The target was an HD domain-containing protein from Actinomycetes.

Target sequence: MVVTDAARARAIAEERLADLPHRWAHVCGVAATAERLVVGLGAMDADAVVAAAWLHDVGYAPSVRSTGFHPVDGAVFVRDEGFPAVVVSLVAYHTGAVFEARERGLLDALAEFTAPPSLLLDVLTCADLTTGPQGSPVRAEDRVTEILSRYPDGDPVHRAIERAAPSLLAAAARVSASAG

Starting nanobody (VHH), numbered sequentially along the chain: EVQLVESGGGLVQPGGSLTLSCAASGFTFSGYGMAWYRQAPGKKRELVAGIYADGRTLYMDSVKGRFTISRDNAKNSVYLQMNSLRAEDTAVYYCATNLEGDGISLDPDDPDLLWGQGTLVTVSS

Co-folded model of the target and the binder:
Amino acid sequence: MVVTDAARARAIAEERLADLPHRWAHVCGVAATAERLVVGLGAMDADAVVAAAWLHDVGYAPSVRSTGFHPVDGAVFVRDEGFPAVVVSLVAYHTGAVFEARERGLLDALAEFTAPPSLLLDVLTCADLTTGPQGSPVRAEDRVTEILSRYPDGDPVHRAIERAAPSLLAAAARVSASAG
Amino acid sequence: EVQLVESGGGLVQPGGSLTLSCAASGFTFSGYGMAWYRQAPGKKRELVAGIYADGRTLYMDSVKGRFTISRDNAKNSVYLQMNSLRAEDTAVYYCATNLEGDGISLDPDDPDLLWGQGTLVTVSS
């Protein structure tokens, strides 16, 4: 039996996020959406995006958490687990991580990782942005509104999403237009 | 298992002071933000003050200048010093965190919030 990176990623994410059931439910929803969106990509690219979908929030796991910035914490972990560089890059840069890294003063830490191919990042961004916090499908615009309503104005996530929203919504629109 | 235990509530006259404490266990306290919320009779629970893992603080306008949030990572505790108390500060005060994120949320219905049992503060003549 050949074990794909996506299958291995699923097993690791399930184990590491076991104590965060809402995060696990969200990740399951993102992975399911990513599987639908990667139809039409080459097999290696599809496998990488789905693996990254399973792993994108692994940095929230207590056993993985380090700086408290989950894209970087997750990317370090995923690299140490031996995943391909493209999977590591997708985890590091997922869903506007550059904007949040800026707000947290962590751009240098993020810059240690190569930026992923823009098409693959767009697919992951779309999957993440159209999946609610507990895994249910949502409209990307509603997800942005929900995040902004949940975080105080001084919170780095609020500032990051506020600045990233045009870019994130454009990425989701590009992917939806292609699927269409 | 995560536990948050509030203490320090009581009856106080207008203009008085109280210090609330919240003792935390079951997680790596220093890595997470902590917040105080309150629920007055007949009102929705609302954020009062928050403190991030890095020590940055935020306050709702209604308490700014009167309340001070602080943390002691060695004791796994967060505190709310309440000065110049007013009748409208009467509420049950809750300590909360969010292990799925940064610990502070404007939405008290956020399912990721973990709550203490609360401590009652009554400001009355």

All structures were generated computationally, and their binding effects were predicted rather than measured.

## Step 1: Y52F

Binder Y52, in CDR2, lay against target D155 and hydrogen-bonded to it. Following Y52F, the complex was predicted to be less stable, and the starting design remained the baseline. The variant could not be placed reliably on the target. Since phenylalanine lacks only the hydroxyl, that group's bond to the carboxylate probably helped to position the loop.

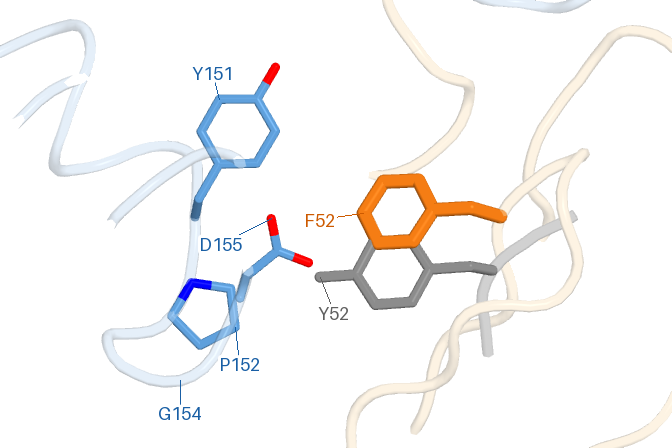
Y52F beside target Y151, P152 and D155, with the old side chain in gray, the new one in orange and target residues in blue. Here and below, any dashes link polar atoms that lie close in one sampled model; a bond that most other predictions lack is treated as absent in the text.

## Step 2: A53I

Binder A53, also in CDR2, had no persistent contact with the target. The A53I substitution enhanced predicted affinity and was carried forward. Isoleucine only grazed target R65 and G68, while binder D102 gained packing against target Y60. The larger side chain may have acted by settling neighbouring loops.

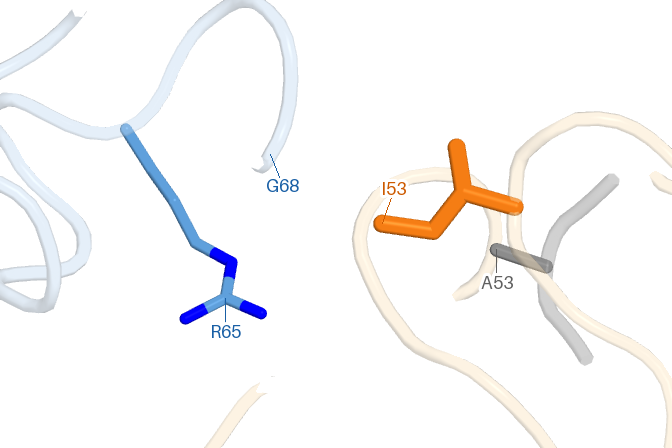
A53I with target R65 and G68.

## Step 3: L106I

In CDR3, binder L106 shared a backbone hydrogen bond with target R150 and rested against R150, Y151 and P152. After L106I, the binder showed computed parity in affinity with the baseline, and leucine was retained. Isoleucine lost the packing against target Y151 but kept the other contacts, which apparently sufficed in this background.

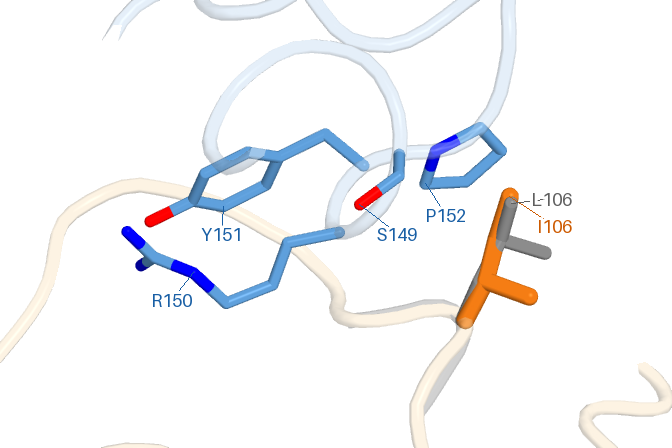
L106I alongside target S149, R150, Y151 and P152.

## Step 4: R56K

Binder R56, in CDR2, made only glancing contact with target E103, R104 and P156. The R56K mutant was classified as strongly affinity-reducing in the predictions and was set aside. Lysine hydrogen-bonded to the backbone of target R104, but the binder shifted, and its Y52 lost contact with target D155 and P156. Positive charge alone therefore seemed insufficient to preserve the binding orientation.

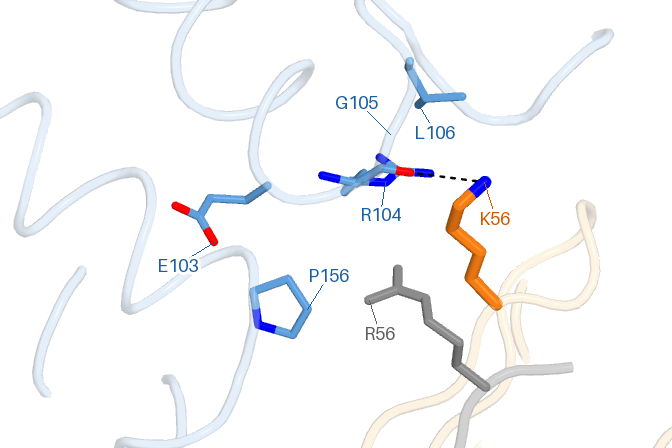
R56K near target E103, R104 and P156.

## Step 5: D102T

Binder D102, in CDR3, touched target Y60, made a backbone hydrogen bond to target R104 and sat near the like charge of target E100. The D102T variant matched the baseline in predicted binding and was not adopted. Threonine hydrogen-bonded to target R104, and relief of the repulsion may have offset the lost packing against Y60.

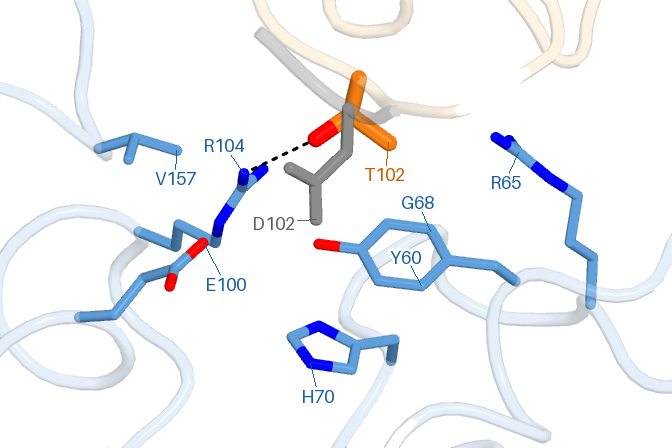
D102T among target Y60, H70, E100 and R104.

## Step 6: R56W

Tryptophan next replaced binder R56, at the fringe of target E103, R104 and P156. Placed in the baseline, R56W seemed highly unfavorable to modelled binding, and arginine was kept. No dependable binding geometry emerged, so contacts could not explain the loss, although a rigid ring may fit poorly where a flexible chain had been.

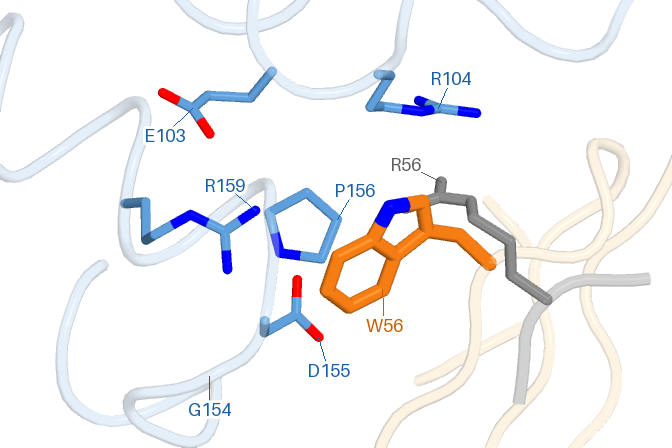
R56W with target E103, R104, P156 and R159.

## Step 7: G101M and G103Y

Two CDR3 glycines were replaced together. Binder G101 made a backbone hydrogen bond to target R65, and binder G103 brushed target Y151, D155 and V157. Following G101M and G103Y, the modelled complex was less stable, and the baseline stood.

Methionine packed against target Y151, while tyrosine hydrogen-bonded to target R104 and contacted Y151, D155, P156 and V157. However, binder I104 lost its backbone bond to target D155. The added bulk may have distorted the loop, though neither substitution was tested alone.

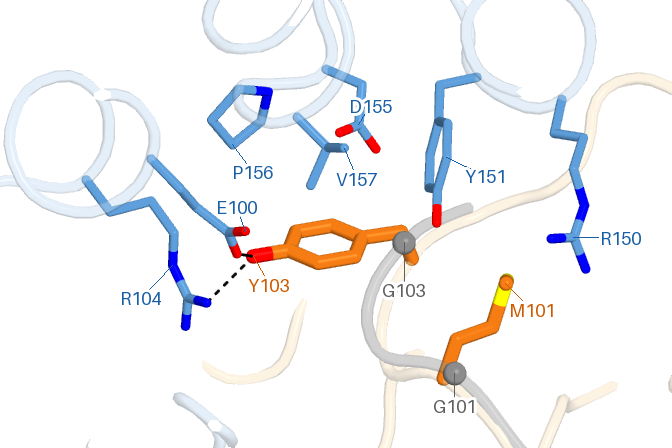
G101M and G103Y amid target R104, Y151, D155, P156 and V157.

## Step 8: R56S and G103R

Both binder residues touched the target lightly, R56 near target E103 and G103 near target Y151. Together, R56S and G103R sharply reduced predicted affinity and were discarded. The new arginine packed against target Y151 and hydrogen-bonded to it, but serine found no lasting partner. The binder moved, and its E100 lost contacts with target L20 and R23, which probably contributed to the decline.

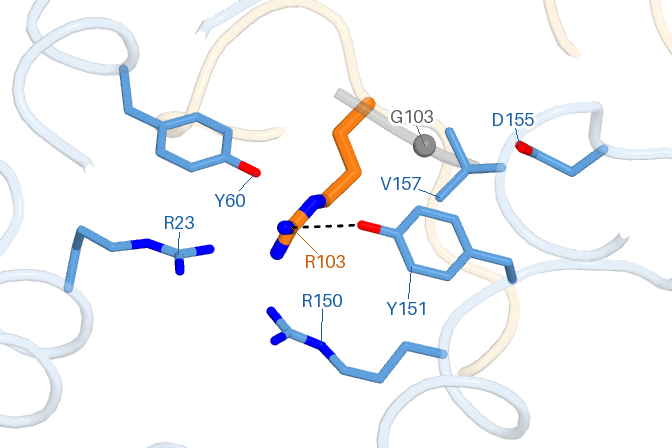
G103R with target R150, Y151, D155 and V157.

## Step 9: E100Y

Binder E100, in CDR3, lay against target L20 and H22 and formed hydrogen bonds with R23. After E100Y, the binder showed a predicted gain in affinity and became the new baseline.

Tyrosine kept the packing against target L20 and the backbone bond to R23. The new hydrogen bonds arose elsewhere: binder R56 and S105 reached the backbones of target E103 and R150, respectively, and binder D102 bonded to target Y60. The benefit may thus have come from better seating of the whole interface.

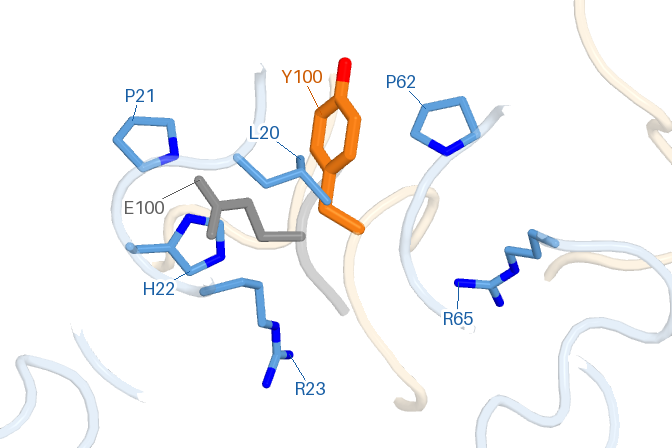
E100Y beside target L20, H22, R23 and P62.

## Step 10: R56S

Binder R56 now hydrogen-bonded to the backbone of target E103, despite the nearby positive charge of target R159. Predictions classed R56S alone as strongly affinity-reducing, and it was not retained. Serine made no persistent contact, and the binder shifted, separating its Y100 from target L20. The arginine's reach appeared to matter more than any repulsion it incurred.

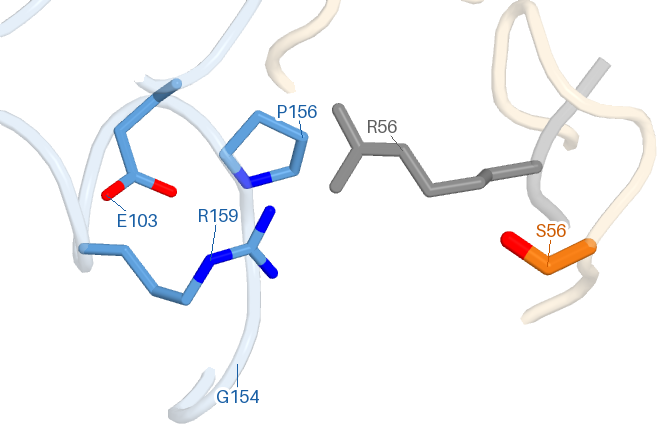
R56S near target E103, P156 and R159.

## Step 11: Y52L and R56N

In CDR2, Y52 bonded to target D155 and packed against D155 and P156, while binder R56 held the backbone of target E103. The variant with Y52L and R56N fell far short of the baseline in predicted binding and was dropped. Leucine kept only the contact with target P156, and asparagine had no steady partner. Losing both hydrogen bonds was a plausible cause, but their contributions could not be separated.

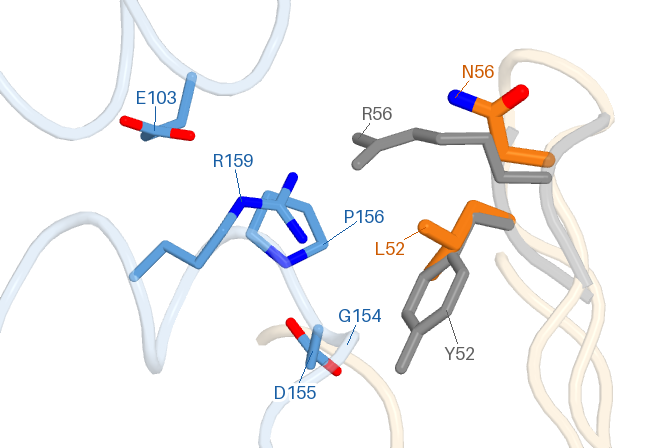
Y52L and R56N with target E103, D155 and P156.

## Step 12: L106I

L106I was tried again with Y100 now in the binder, where L106 still lay along target R150, Y151 and P152. In this baseline it appeared highly unfavorable to predicted binding, and leucine stayed.

Isoleucine preserved the local contacts, yet hydrogen bonds disappeared between binder G101 and target R65 and between binder D112 and target H22. Branching close to the backbone may have strained this arrangement of CDR3, although it had been tolerated in step 3.

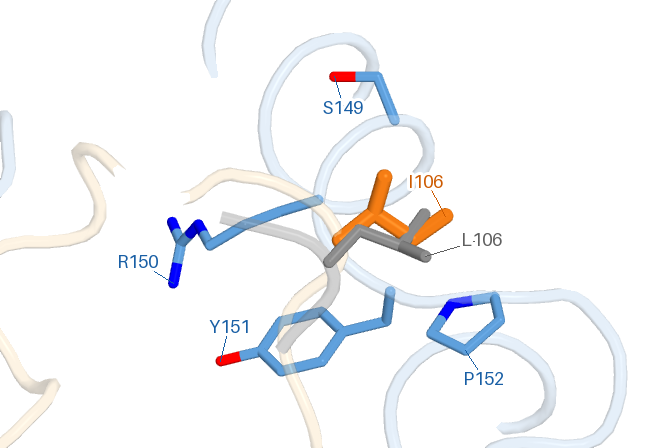
L106I next to target R150, Y151 and P152.

## Step 13: G101D and D102F

Binder G101 bonded through its backbone to target R65, while binder D102 hydrogen-bonded to target Y60, H70 and R104 and remained near target E100. Following G101D and D102F, the complex was predicted to be more stable, and both substitutions entered the baseline.

The new aspartate packed against target Y151 and hydrogen-bonded to it, and phenylalanine rested on target R104 and P156. The pair probably helped by moving a carboxylate from an acidic neighbour to a hydrogen-bond donor while adding nonpolar packing.

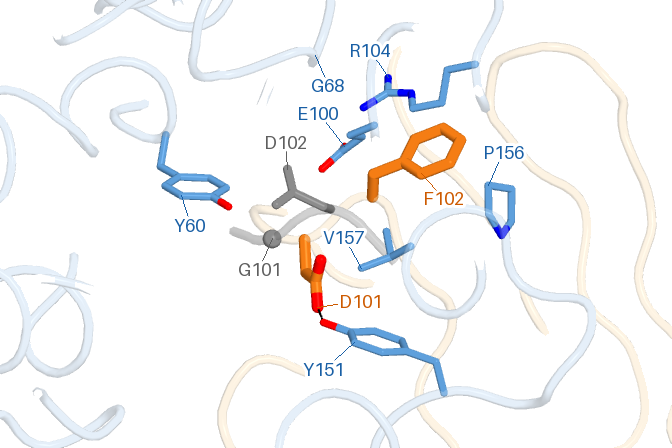
G101D and D102F among target Y60, E100, R104, Y151 and P156.

## Step 14: L106E

Binder L106 still made its backbone bond to target R150 and covered R150, Y151 and P152. The L106E substitution greatly reduced computed affinity and was rejected. The variant had no well-defined position on the target, plausibly because a carboxylate is costly to bury against tyrosine and proline rings, even near an arginine.

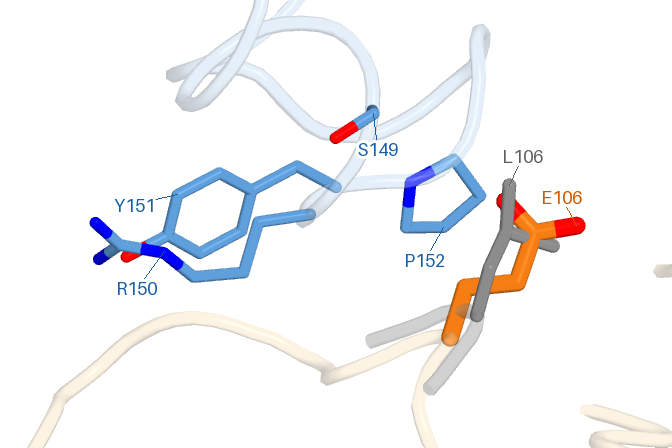
L106E with target S149, R150, Y151 and P152.

## Step 15: D101G

Binder D101, which bonded to and packed against target Y151, was returned to glycine while binder F102 stayed. After D101G, the binder showed a predicted loss in affinity, so aspartate was kept. Glycine made no lasting contact, the binder shifted, and its G31 and Y32 in CDR1 released target R65. This reversion suggested that the aspartate contributed in its own right, perhaps by anchoring CDR3.

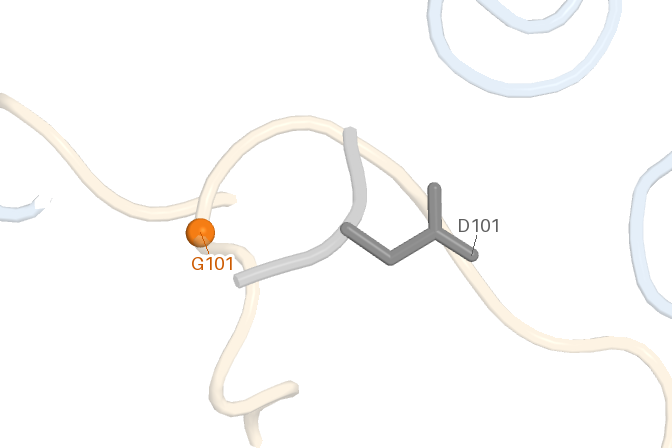
D101G, with the old binder laid onto the new pose and no target residue close enough to be drawn.

## Step 16: Y100E and D101G

Binder Y100 and D101, which contacted target L20 and Y151 respectively, were reverted together. The mutant carrying Y100E and D101G was predicted to be strongly affinity-reducing, and the baseline was unchanged. Glutamate engaged target L20, H22 and R23, but glycine only skimmed the surface, and binder F102 lost its packing against target R104 and P156. The phenylalanine's placement therefore seemed to depend on the residues preceding it.

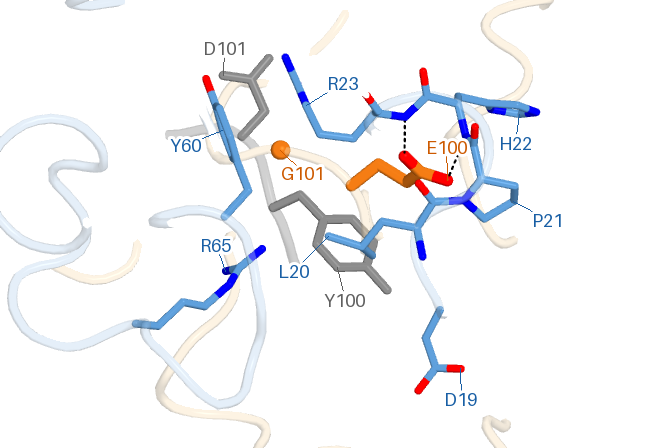
Y100E and D101G near target L20, H22, R23, Y60 and R65.

## Step 17: Y52N

Asparagine replaced binder Y52, which bonded to target D155 and lay against D155 and P156. Y52N underperformed the baseline by a wide margin in predicted binding and was not kept. No reliable complex was obtained. Although asparagine can donate a hydrogen bond, it presumably lacked the reach and packing surface of tyrosine.

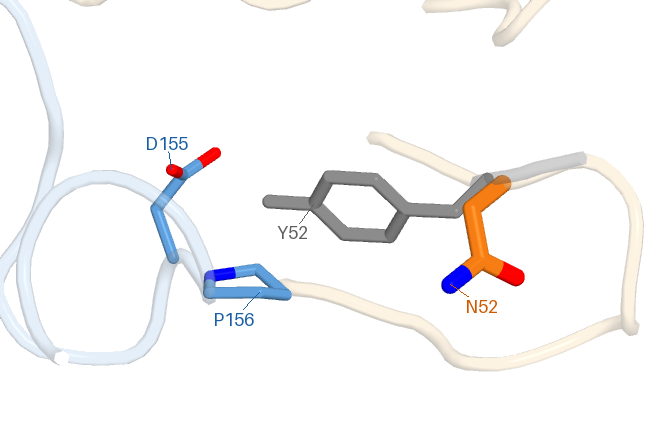
Y52N laid onto the earlier design's pose, with target D155 and P156.

## What the predictions favored

The best design was that of step 13, which carried A53I, E100Y, G101D and D102F and was predicted to bind far better than the starting nanobody.

Final sequence: EVQLVESGGGLVQPGGSLTLSCAASGFTFSGYGMAWYRQAPGKKRELVAGIYIDGRTLYMDSVKGRFTISRDNAKNSVYLQMNSLRAEDTAVYYCATNLYDFGISLDPDDPDLLWGQGTLVTVSS

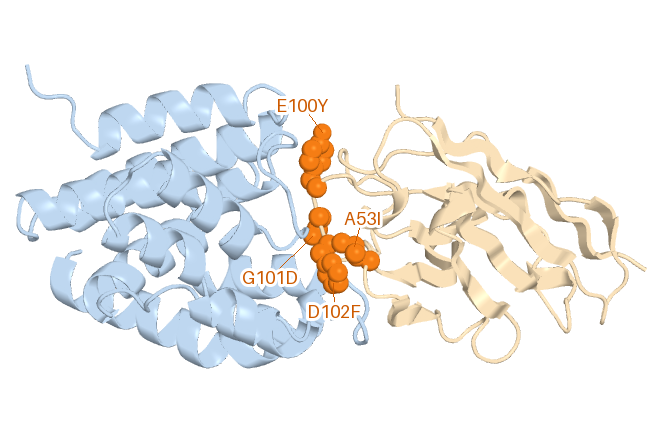
The final complex, with the target in pale blue, the binder in pale orange and the side chains that differ from the start as orange spheres.

The predictions favored a binder that gripped the target segment from R150 to P156. This called for tyrosine at binder position 52, offering both a ring and a hydroxyl to target D155, and leucine at 106, packed against target Y151 and P152. Binder L47, L58 and M60 added nonpolar contacts around target P152. Arginine at binder position 56, which reached the backbone of target E103, was preferred to every replacement tried, including lysine.

Around these anchors, the favored binder residues were isoleucine at 53, tyrosine at 100 against target L20, and aspartate at 101 bonded to target Y151, combined with phenylalanine at 102 over target R104 and P156. The predictions argued against replacing binder Y52 or R56 and against glutamate at 106, where even isoleucine became costly once Y100 was present. Bulky residues at binder position 103 also fared poorly, though they were tried only alongside other substitutions. New local contacts were generally a poor exchange for those lost when the binder shifted on the target.